Designing a minibinder against a DUF192 domain-containing protein

The site on this target, a DUF192 domain-containing protein from Pseudomonadota, poses a chemical problem: its strands and loops mix acidic and polar side chains with a few nonpolar ones. Water already satisfies the polar groups, so a binder must repay the cost of displacing it. The binder here is a helical minibinder of 85 residues.

Target sequence: MRLKHLGIIFLSIYSAFGFAEIDCAEDYSYDKNSKSCVKFLTSDSDRKKGLMFKKELKPNHELHFLWKNEQLRCMWMKNTSIPIDILFIDQDKELVLEKGIPYSKERICHEAIIVVEANRGELSKKFGLNYQ

Starting binder sequence: EEVPGSGLSREEFERVVERAFEELPPEAREILAEMGPEADARKLPSRVKRAIRRLIKRNSGHLFEQEGFELFVRRLAARVKREAE

Folding the sequences together gives this model.
Amino acid sequence: MRLKHLGIIFLSIYSAFGFAEIDCAEDYSYDKNSKSCVKFLTSDSDRKKGLMFKKELKPNHELHFLWKNEQLRCMWMKNTSIPIDILFIDQDKELVLEKGIPYSKERICHEAIIVVEANRGELSKKFGLNYQ
Amino acid sequence: EEVPGSGLSREEFERVVERAFEELPPEAREILAEMGPEADARKLPSRVKRAIRRLIKRNSGHLFEQEGFELFVRRLAARVKREAE
Repeated sequence: MRLKHLGIIFLSIYSAFGFAEIDCAEDYSYDKNSKSCVKFLTSDSDRKKGLMFKKELKPNHELHFLWKNEQLRCMWMKNTSIPIDILFIDQDKELVLEKGIPYSKERICHEAIIVVEANRGELSKKFGLNYQ
Repeated sequence: EEVPGSGLSREEFERVVERAFEELPPEAREILAEMGPEADARKLPSRVKRAIRRLIKRNSGHLFEQEGFELFVRRLAARVKREAE
């Protein structure tokens, strides 16, 4: 373990407490499926706000925009200063990756049931995807 | 009066349906033929929905809102079914 380990391993006694999950920013929770800190956006108002007016998004932090049904979903970068990856996931689990260019008012639209936003480059790398 | 969600008059809408029918890829044509005039857009594979939205934009110049898209799918499926008869 030279490197640190950790791991210890395990039980409550060791207060492994100080490791992965408590590193998420306020309002984010660690999600095992994505292996990232996630904020789930399920209401219309939360989805419209997105990352507007935020000055930063921590590494490996993601917004997951969730809907109950697939529709054409249009995203834009109004009032959004952070360069981001925008990943559209359709009901057949096909992926389309776009760049979110700071402050762009161009609407980017794809069929999707989930949209994921993260820092530029992170979703491209995680999924091995090129930008559309 | 406009067809809801389409930004088109009924006459314009039906012309776009006819042009889309003429340009419809074989896979989409088969699926719509099987579904028939009561086609539910929510049940289409996402690839087929993308193809239909592309035809709408090509032939109308813009995208439809969801309600207009759902109506368009039903009309397109009805047109496909009429040819198959």

All structures and changes in binding are computed, and none is confirmed by experiment. Each trial applies one or more swaps to the parent, the best design so far. The first parent is the starting binder, which the modelling cannot place reliably on the target.

Trial 1. Problem: What does S46I do in the binder's third helix? Solution: Predicted affinity is lower. Isoleucine replaces a small hydroxyl-bearing side chain with a branched hydrocarbon that cannot form hydrogen bonds. Neither design has a reliable position on the target, so no particular contact explains the decline.

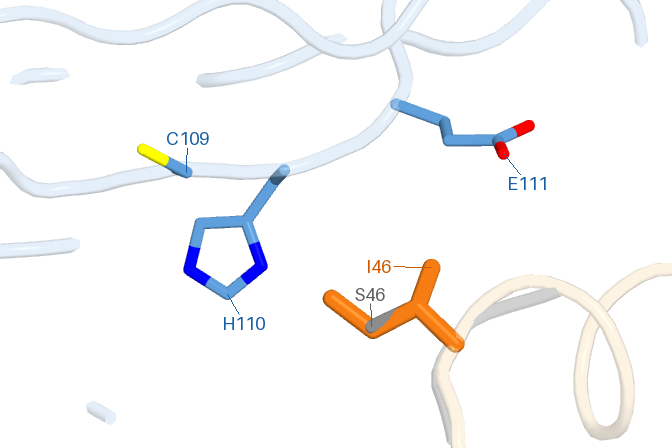
S46I near target Cys109, His110 and Glu111, with the old binder laid onto the new pose; old side chains are gray, new ones orange and target residues blue. Only one of the repeated predictions is pictured each time, with dashes for its possible hydrogen bonds; some don't hold up in repeat predictions, and the text doesn't count them.

Trial 2. Problem: How does the binder respond to L63R+Q66L? Solution: The pair is expected to hurt. It puts a positive charge in place of a loop leucine and turns a polar residue in the fourth helix nonpolar. The binding arrangement stays uncertain, and the two effects cannot be separated.

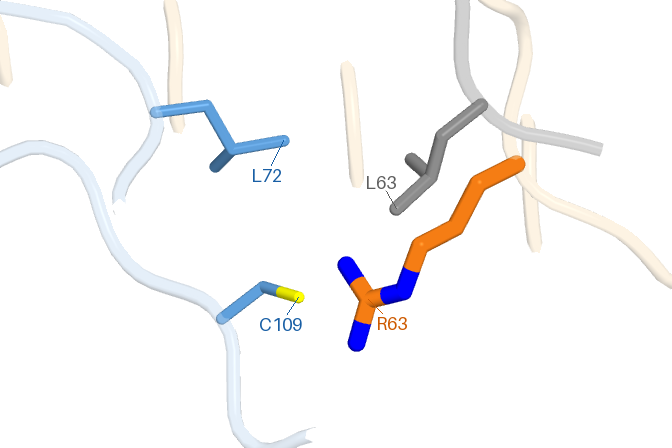
L63R with target Leu72 and Cys109.

Trial 3. Problem: What follows from R42L+K49R? Solution: The variant underperforms in silico. The binder loses a positive charge at loop position 42, while position 49 in the third helix stays positive with a broader end group. No dependable contacts emerge to show which change matters.

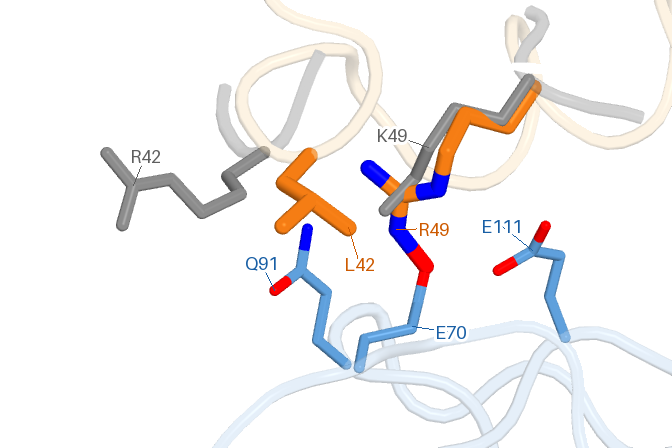
K49R and R42L with target Glu70, Gln91 and Glu111.

Trial 4. Problem: What if P45K+R53I shifts a positive charge along the binder? Solution: Predicted binding is weaker. Replacing proline frees the backbone just before the third helix, and isoleucine removes a charge within that helix. Either could matter, but neither complex is defined well enough to tell.

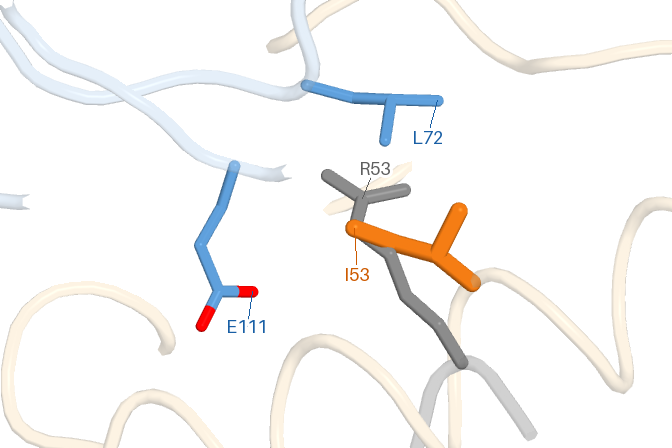
R53I with target Leu72 and Glu111.

Trial 5. Problem: How does R50Q+Q66A fare? Solution: It is predicted to be harmful. Glutamine makes position 50 in the binder's third helix neutral but still polar, and alanine trims position 66 to a methyl group. The binder still lacks a settled placement, leaving the cause open.

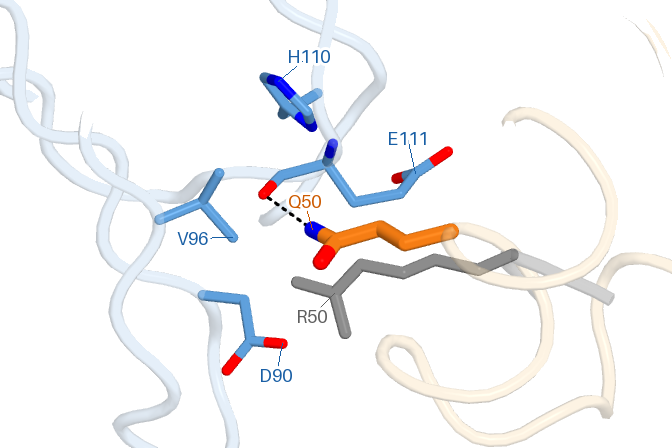
R50Q with target Asp90, Val96, His110 and Glu111.

Trial 6. Problem: What is the effect of R53N? Solution: Predicted affinity drops. Asparagine is shorter than arginine, uncharged and less suited to a helix. Both replacements of the binder's Arg53 have now done worse, which may point to its reach or charge, although the one in trial 4 had a companion swap.

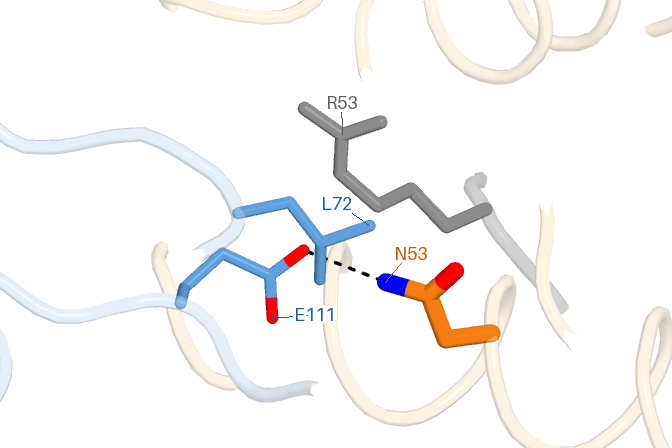
R53N with target Leu72 and Glu111.

Trial 7. Problem: What does K49R do by itself? Solution: It is expected to hurt binding. Arginine keeps lysine's charge but spreads it over a flat group with different hydrogen-bond geometry. No trustworthy contacts account for the result, though it shows that this half of trial 3 is unfavorable alone.

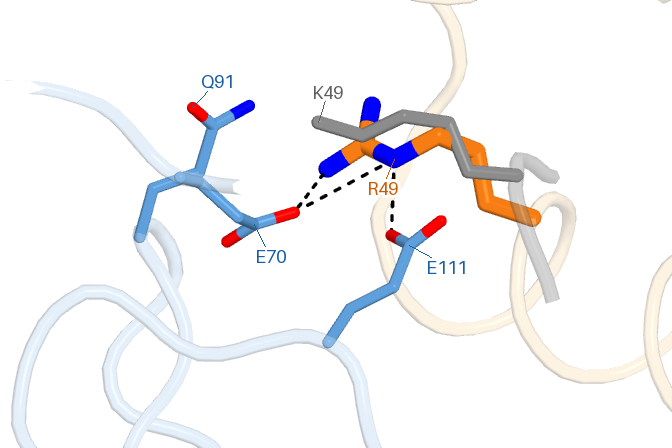
K49R with target Glu70, Gln91 and Glu111.

Trial 8. Problem: Where does L63S+Q66H leave the design? Solution: It underperforms the parent in silico. Serine removes most of the nonpolar surface at binder position 63, and histidine puts a ring at 66. As in trial 2, both positions change and docking remains ambiguous, so neither can be singled out.

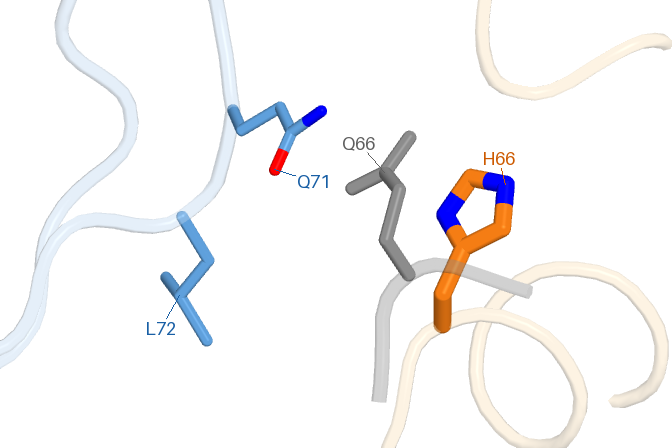
Q66H with target Gln71 and Leu72.

Trial 9. Problem: How does S46D affect the binder? Solution: Predicted binding weakens. Aspartate often suits the start of a helix, but it is larger than serine and negatively charged. With no well-defined complex, the shared outcome with isoleucine only hints that size matters here.

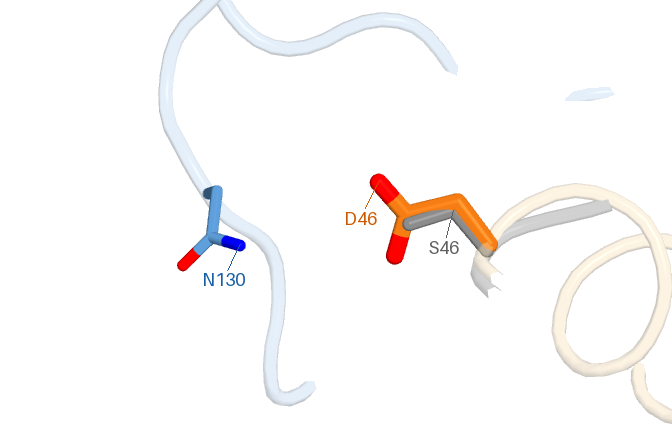
S46D near target Asn130, with the old binder laid onto the new pose.

Trial 10. Problem: What comes of P45R+K49E? Solution: The combination is predicted to be harmful. The binder's loop exchanges a rigid proline for a flexible, positive side chain, and the charge at position 49 is reversed. The placement is again too uncertain to supply a reason.

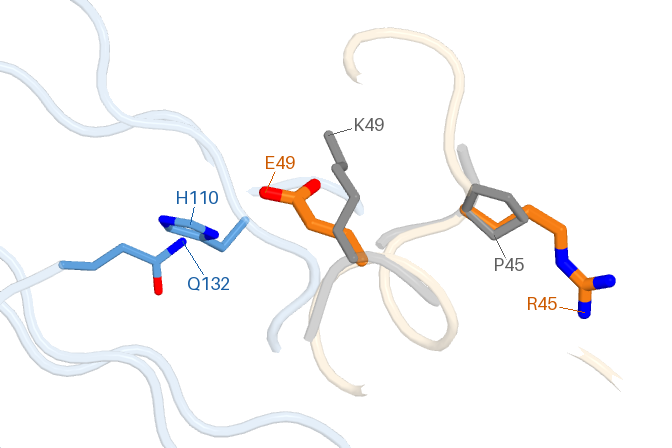
K49E and P45R near target His110 and Gln132, with the old binder laid onto the new pose.

Trial 11. Problem: What happens with K49Y? Solution: Predicted affinity is lower than the parent's. Tyrosine offers an aromatic face and a hydroxyl in place of a flexible chain with a charged tip. Neither version settles convincingly on the target, so contacts offer no explanation.

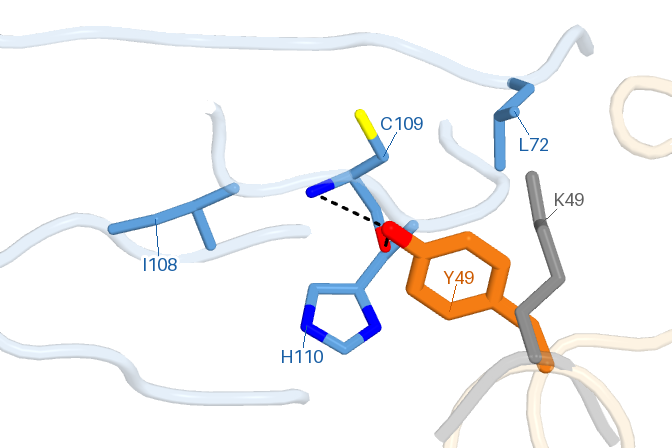
K49Y near target Leu72, Ile108, Cys109 and His110, with the old binder laid onto the new pose.

Trial 12. Problem: And what about K49I? Solution: This swap is expected to hurt. Isoleucine removes the charge and adds bulk near the backbone, and docking stays unresolved. Positive, aromatic and aliphatic replacements have each done worse alone, suggesting that lysine's particular shape and charge suit binder position 49.

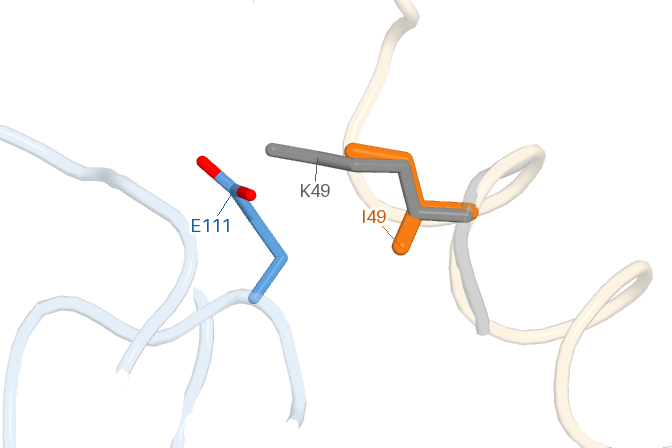
K49I near target Glu111, with the old binder laid onto the new pose.

Trial 13. Problem: What does L44M+R50E change? Solution: Predicted binding is stronger, and the variant becomes the parent. The binder now has a defined position. In its loop, the backbone of Met44 hydrogen-bonds to target Gln91. In its third helix, Glu50 lies against target His110 and Glu111, hydrogen-bonding to the histidine and to the backbone of Glu111. A carboxylate can accept hydrogen bonds where arginine's side chain only donates them, which may explain why an acid fits amid an acidic surface. Neither swap is tested alone, so the credit belongs to the pair.

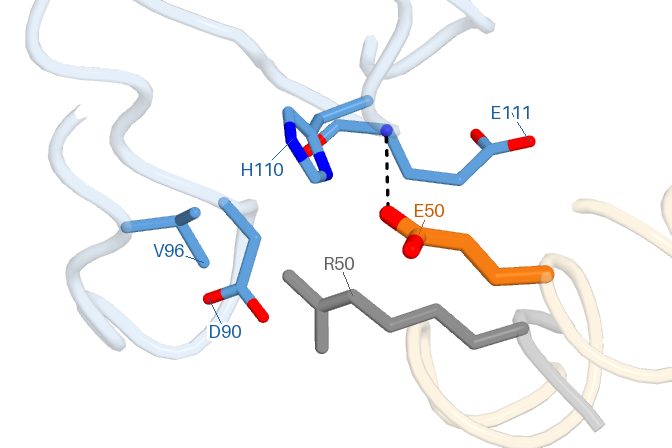
R50E with target Asp90, Val96, His110 and Glu111.

Trial 14. Problem: What does L63W do in the loop before the binder's fourth helix? Solution: Predicted affinity is much higher, and the swap is carried forward. Leu63 rested on target Leu72, whereas Trp63 covers both Leu72 and Cys109. The broad indole ring probably shields more of this nonpolar patch from water. The rest of the interface adjusts too. Binder Ser46 gains side-chain and backbone hydrogen bonds to target Asp92, while losing its hydrogen bond to Asp90 and its contact with Glu111. Binder Arg53 now leans on Glu111, and Glu50 no longer packs there. The benefit may thus reflect a better overall seating as well as the ring itself.

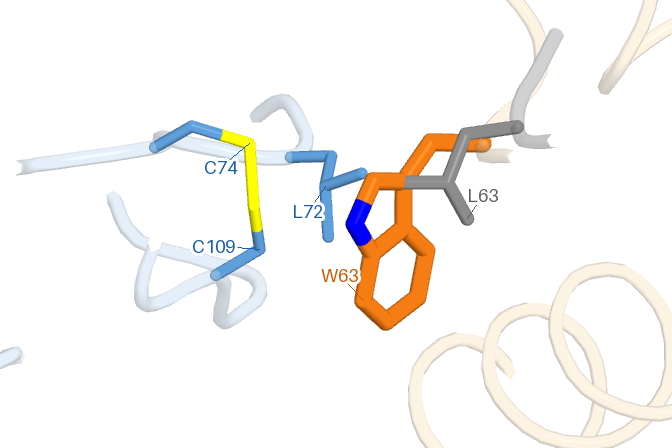
L63W with target Leu72, Cys74 and Cys109.

Trial 15. Problem: How does P45F+S46E play out where the binder's third helix begins? Solution: Predicted binding is far weaker. In the parent, Pro45 only grazes target Asp92, but Ser46 hydrogen-bonds to Glu70 and Asp92 and nestles against Asp90 and Asp92. The variant has no reliable placement. Glutamate plausibly crowds this tight spot and repels the surrounding acids, though exchanging proline for bulky phenylalanine could also contribute.

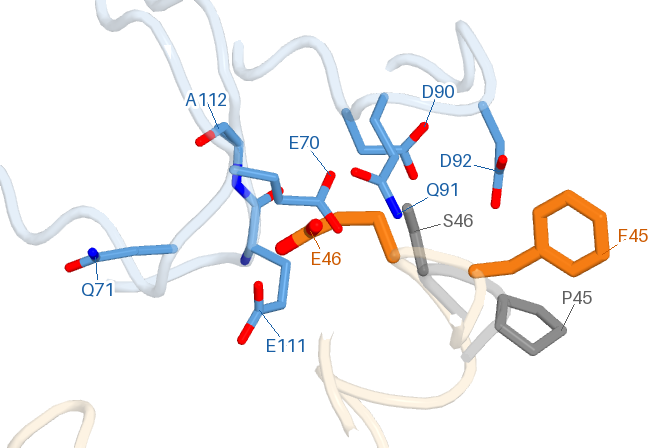
S46E and P45F near target Glu70, Asp90, Asp92 and Glu111, with the variant laid onto the earlier design's pose.

Trial 16. Problem: What is the result of P45L+K49M? Solution: The variant underperforms by a wide margin in silico. Pro45 makes little contact, whereas the parent's Lys49 forms salt bridges with target Glu70 and Glu111 and packs against the latter. After the swaps, the defined arrangement is lost. Methionine resembles lysine in shape but cannot pair with acids, a likely cost. Charge cannot be the whole story at this position, since arginine did worse in the starting binder, and losing proline may also loosen the loop.

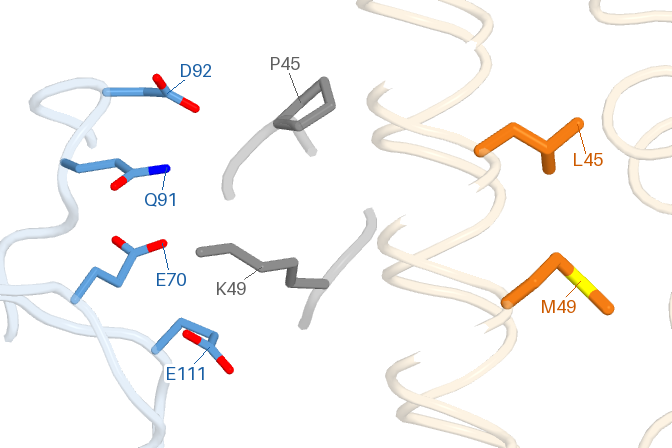
K49M and P45L near target Glu70, Gln91, Asp92 and Glu111, with the variant laid onto the earlier design's pose.

Trial 17. Problem: What does E34R+A41L do in the binder's second helix and the following loop? Solution: The pair is predicted to be helpful and joins the parent. Neither position keeps steady contact with the target, before or after. Nearby, the backbones of binder Arg42 and Met44 gain hydrogen bonds to target Gln91, while Lys49 gives up its salt bridge with Glu111. The effect appears indirect. Leucine might reposition the loop, or the added positive charge might suit the acidic site, but the trial cannot distinguish these ideas.

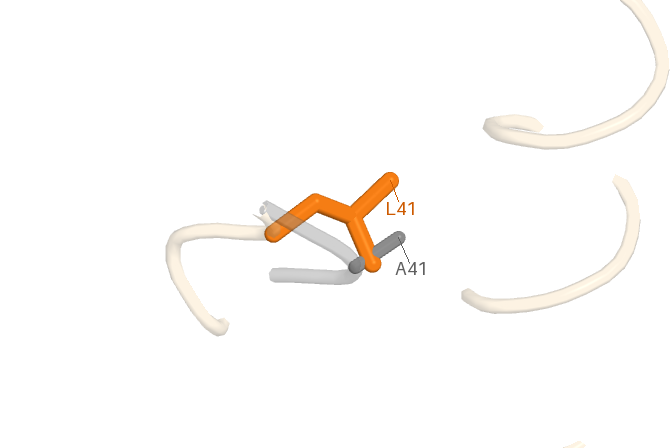
A41L, with no target residue close enough to be drawn.

Trial 18. Problem: How does S46N compare with the parent's serine? Solution: Predicted affinity is far lower. Binder Ser46 hydrogen-bonds to target Glu70 and Asp92 and sits close against Asp90, but with asparagine the binder no longer docks convincingly. This lone swap is polar and neutral, so hydrogen-bonding ability is apparently not enough. Isoleucine, aspartate, glutamate and asparagine are all larger than serine, suggesting room for only a small side chain.

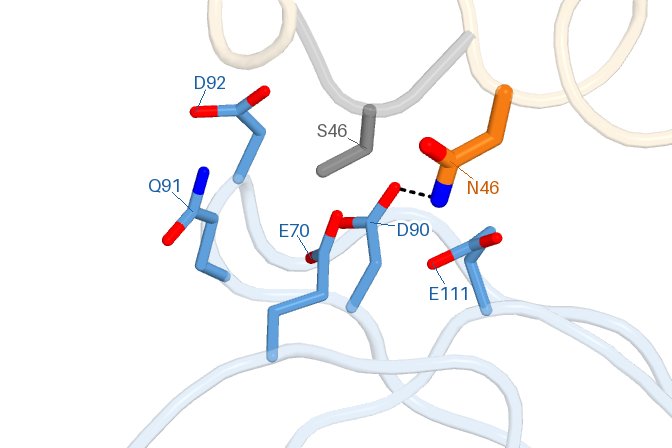
S46N with target Glu70, Asp90, Gln91, Asp92 and Glu111.

The best design overall comes from trial 17. It carries E34R+A41L+L44M+R50E+L63W, has a confidently modelled interface and far outperforms the starting binder in silico.

Final binder sequence: EEVPGSGLSREEFERVVERAFEELPPEAREILARMGPEADLRKMPSRVKEAIRRLIKRNSGHWFEQEGFELFVRRLAARVKREAE

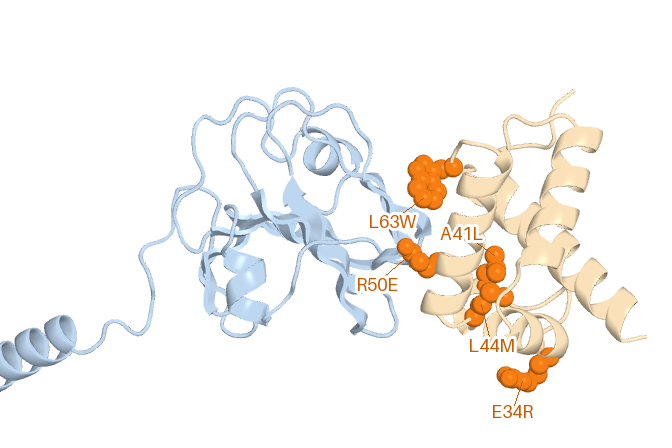
The final complex, with the target pale blue, the binder pale orange and the side chains that differ from the start as orange spheres.

For this target, the predictions favor a helix that matches each polar group individually. Binder position 46 wants a small hydroxyl among target Glu70, Asp90 and Asp92, and position 49 a lysine that pairs with Glu70. Glutamate at 50, introduced together with Met44, accepts hydrogen bonds from target His110 and the backbone of Glu111. Long, positive side chains continue the face: binder Arg53 forms a salt bridge with Glu111 and rests on Leu72, while Arg54, never varied, hydrogen-bonds to His110 and the backbone of Cys109.

On one flank, a large aromatic residue at binder position 63 covers target Leu72 and Cys109, the clearest gain from a single swap, and binder Gln66 lies against target Gln71. On the other, the binder's backbone at 42 and 44 meets target Gln91, so loop shape probably matters there.

The predictions argue against enlarging the binder's Ser46 or replacing Lys49 and, less firmly, against removing Arg53 or making position 63 polar. Pro45 is also safer kept, although it was only ever changed alongside another residue.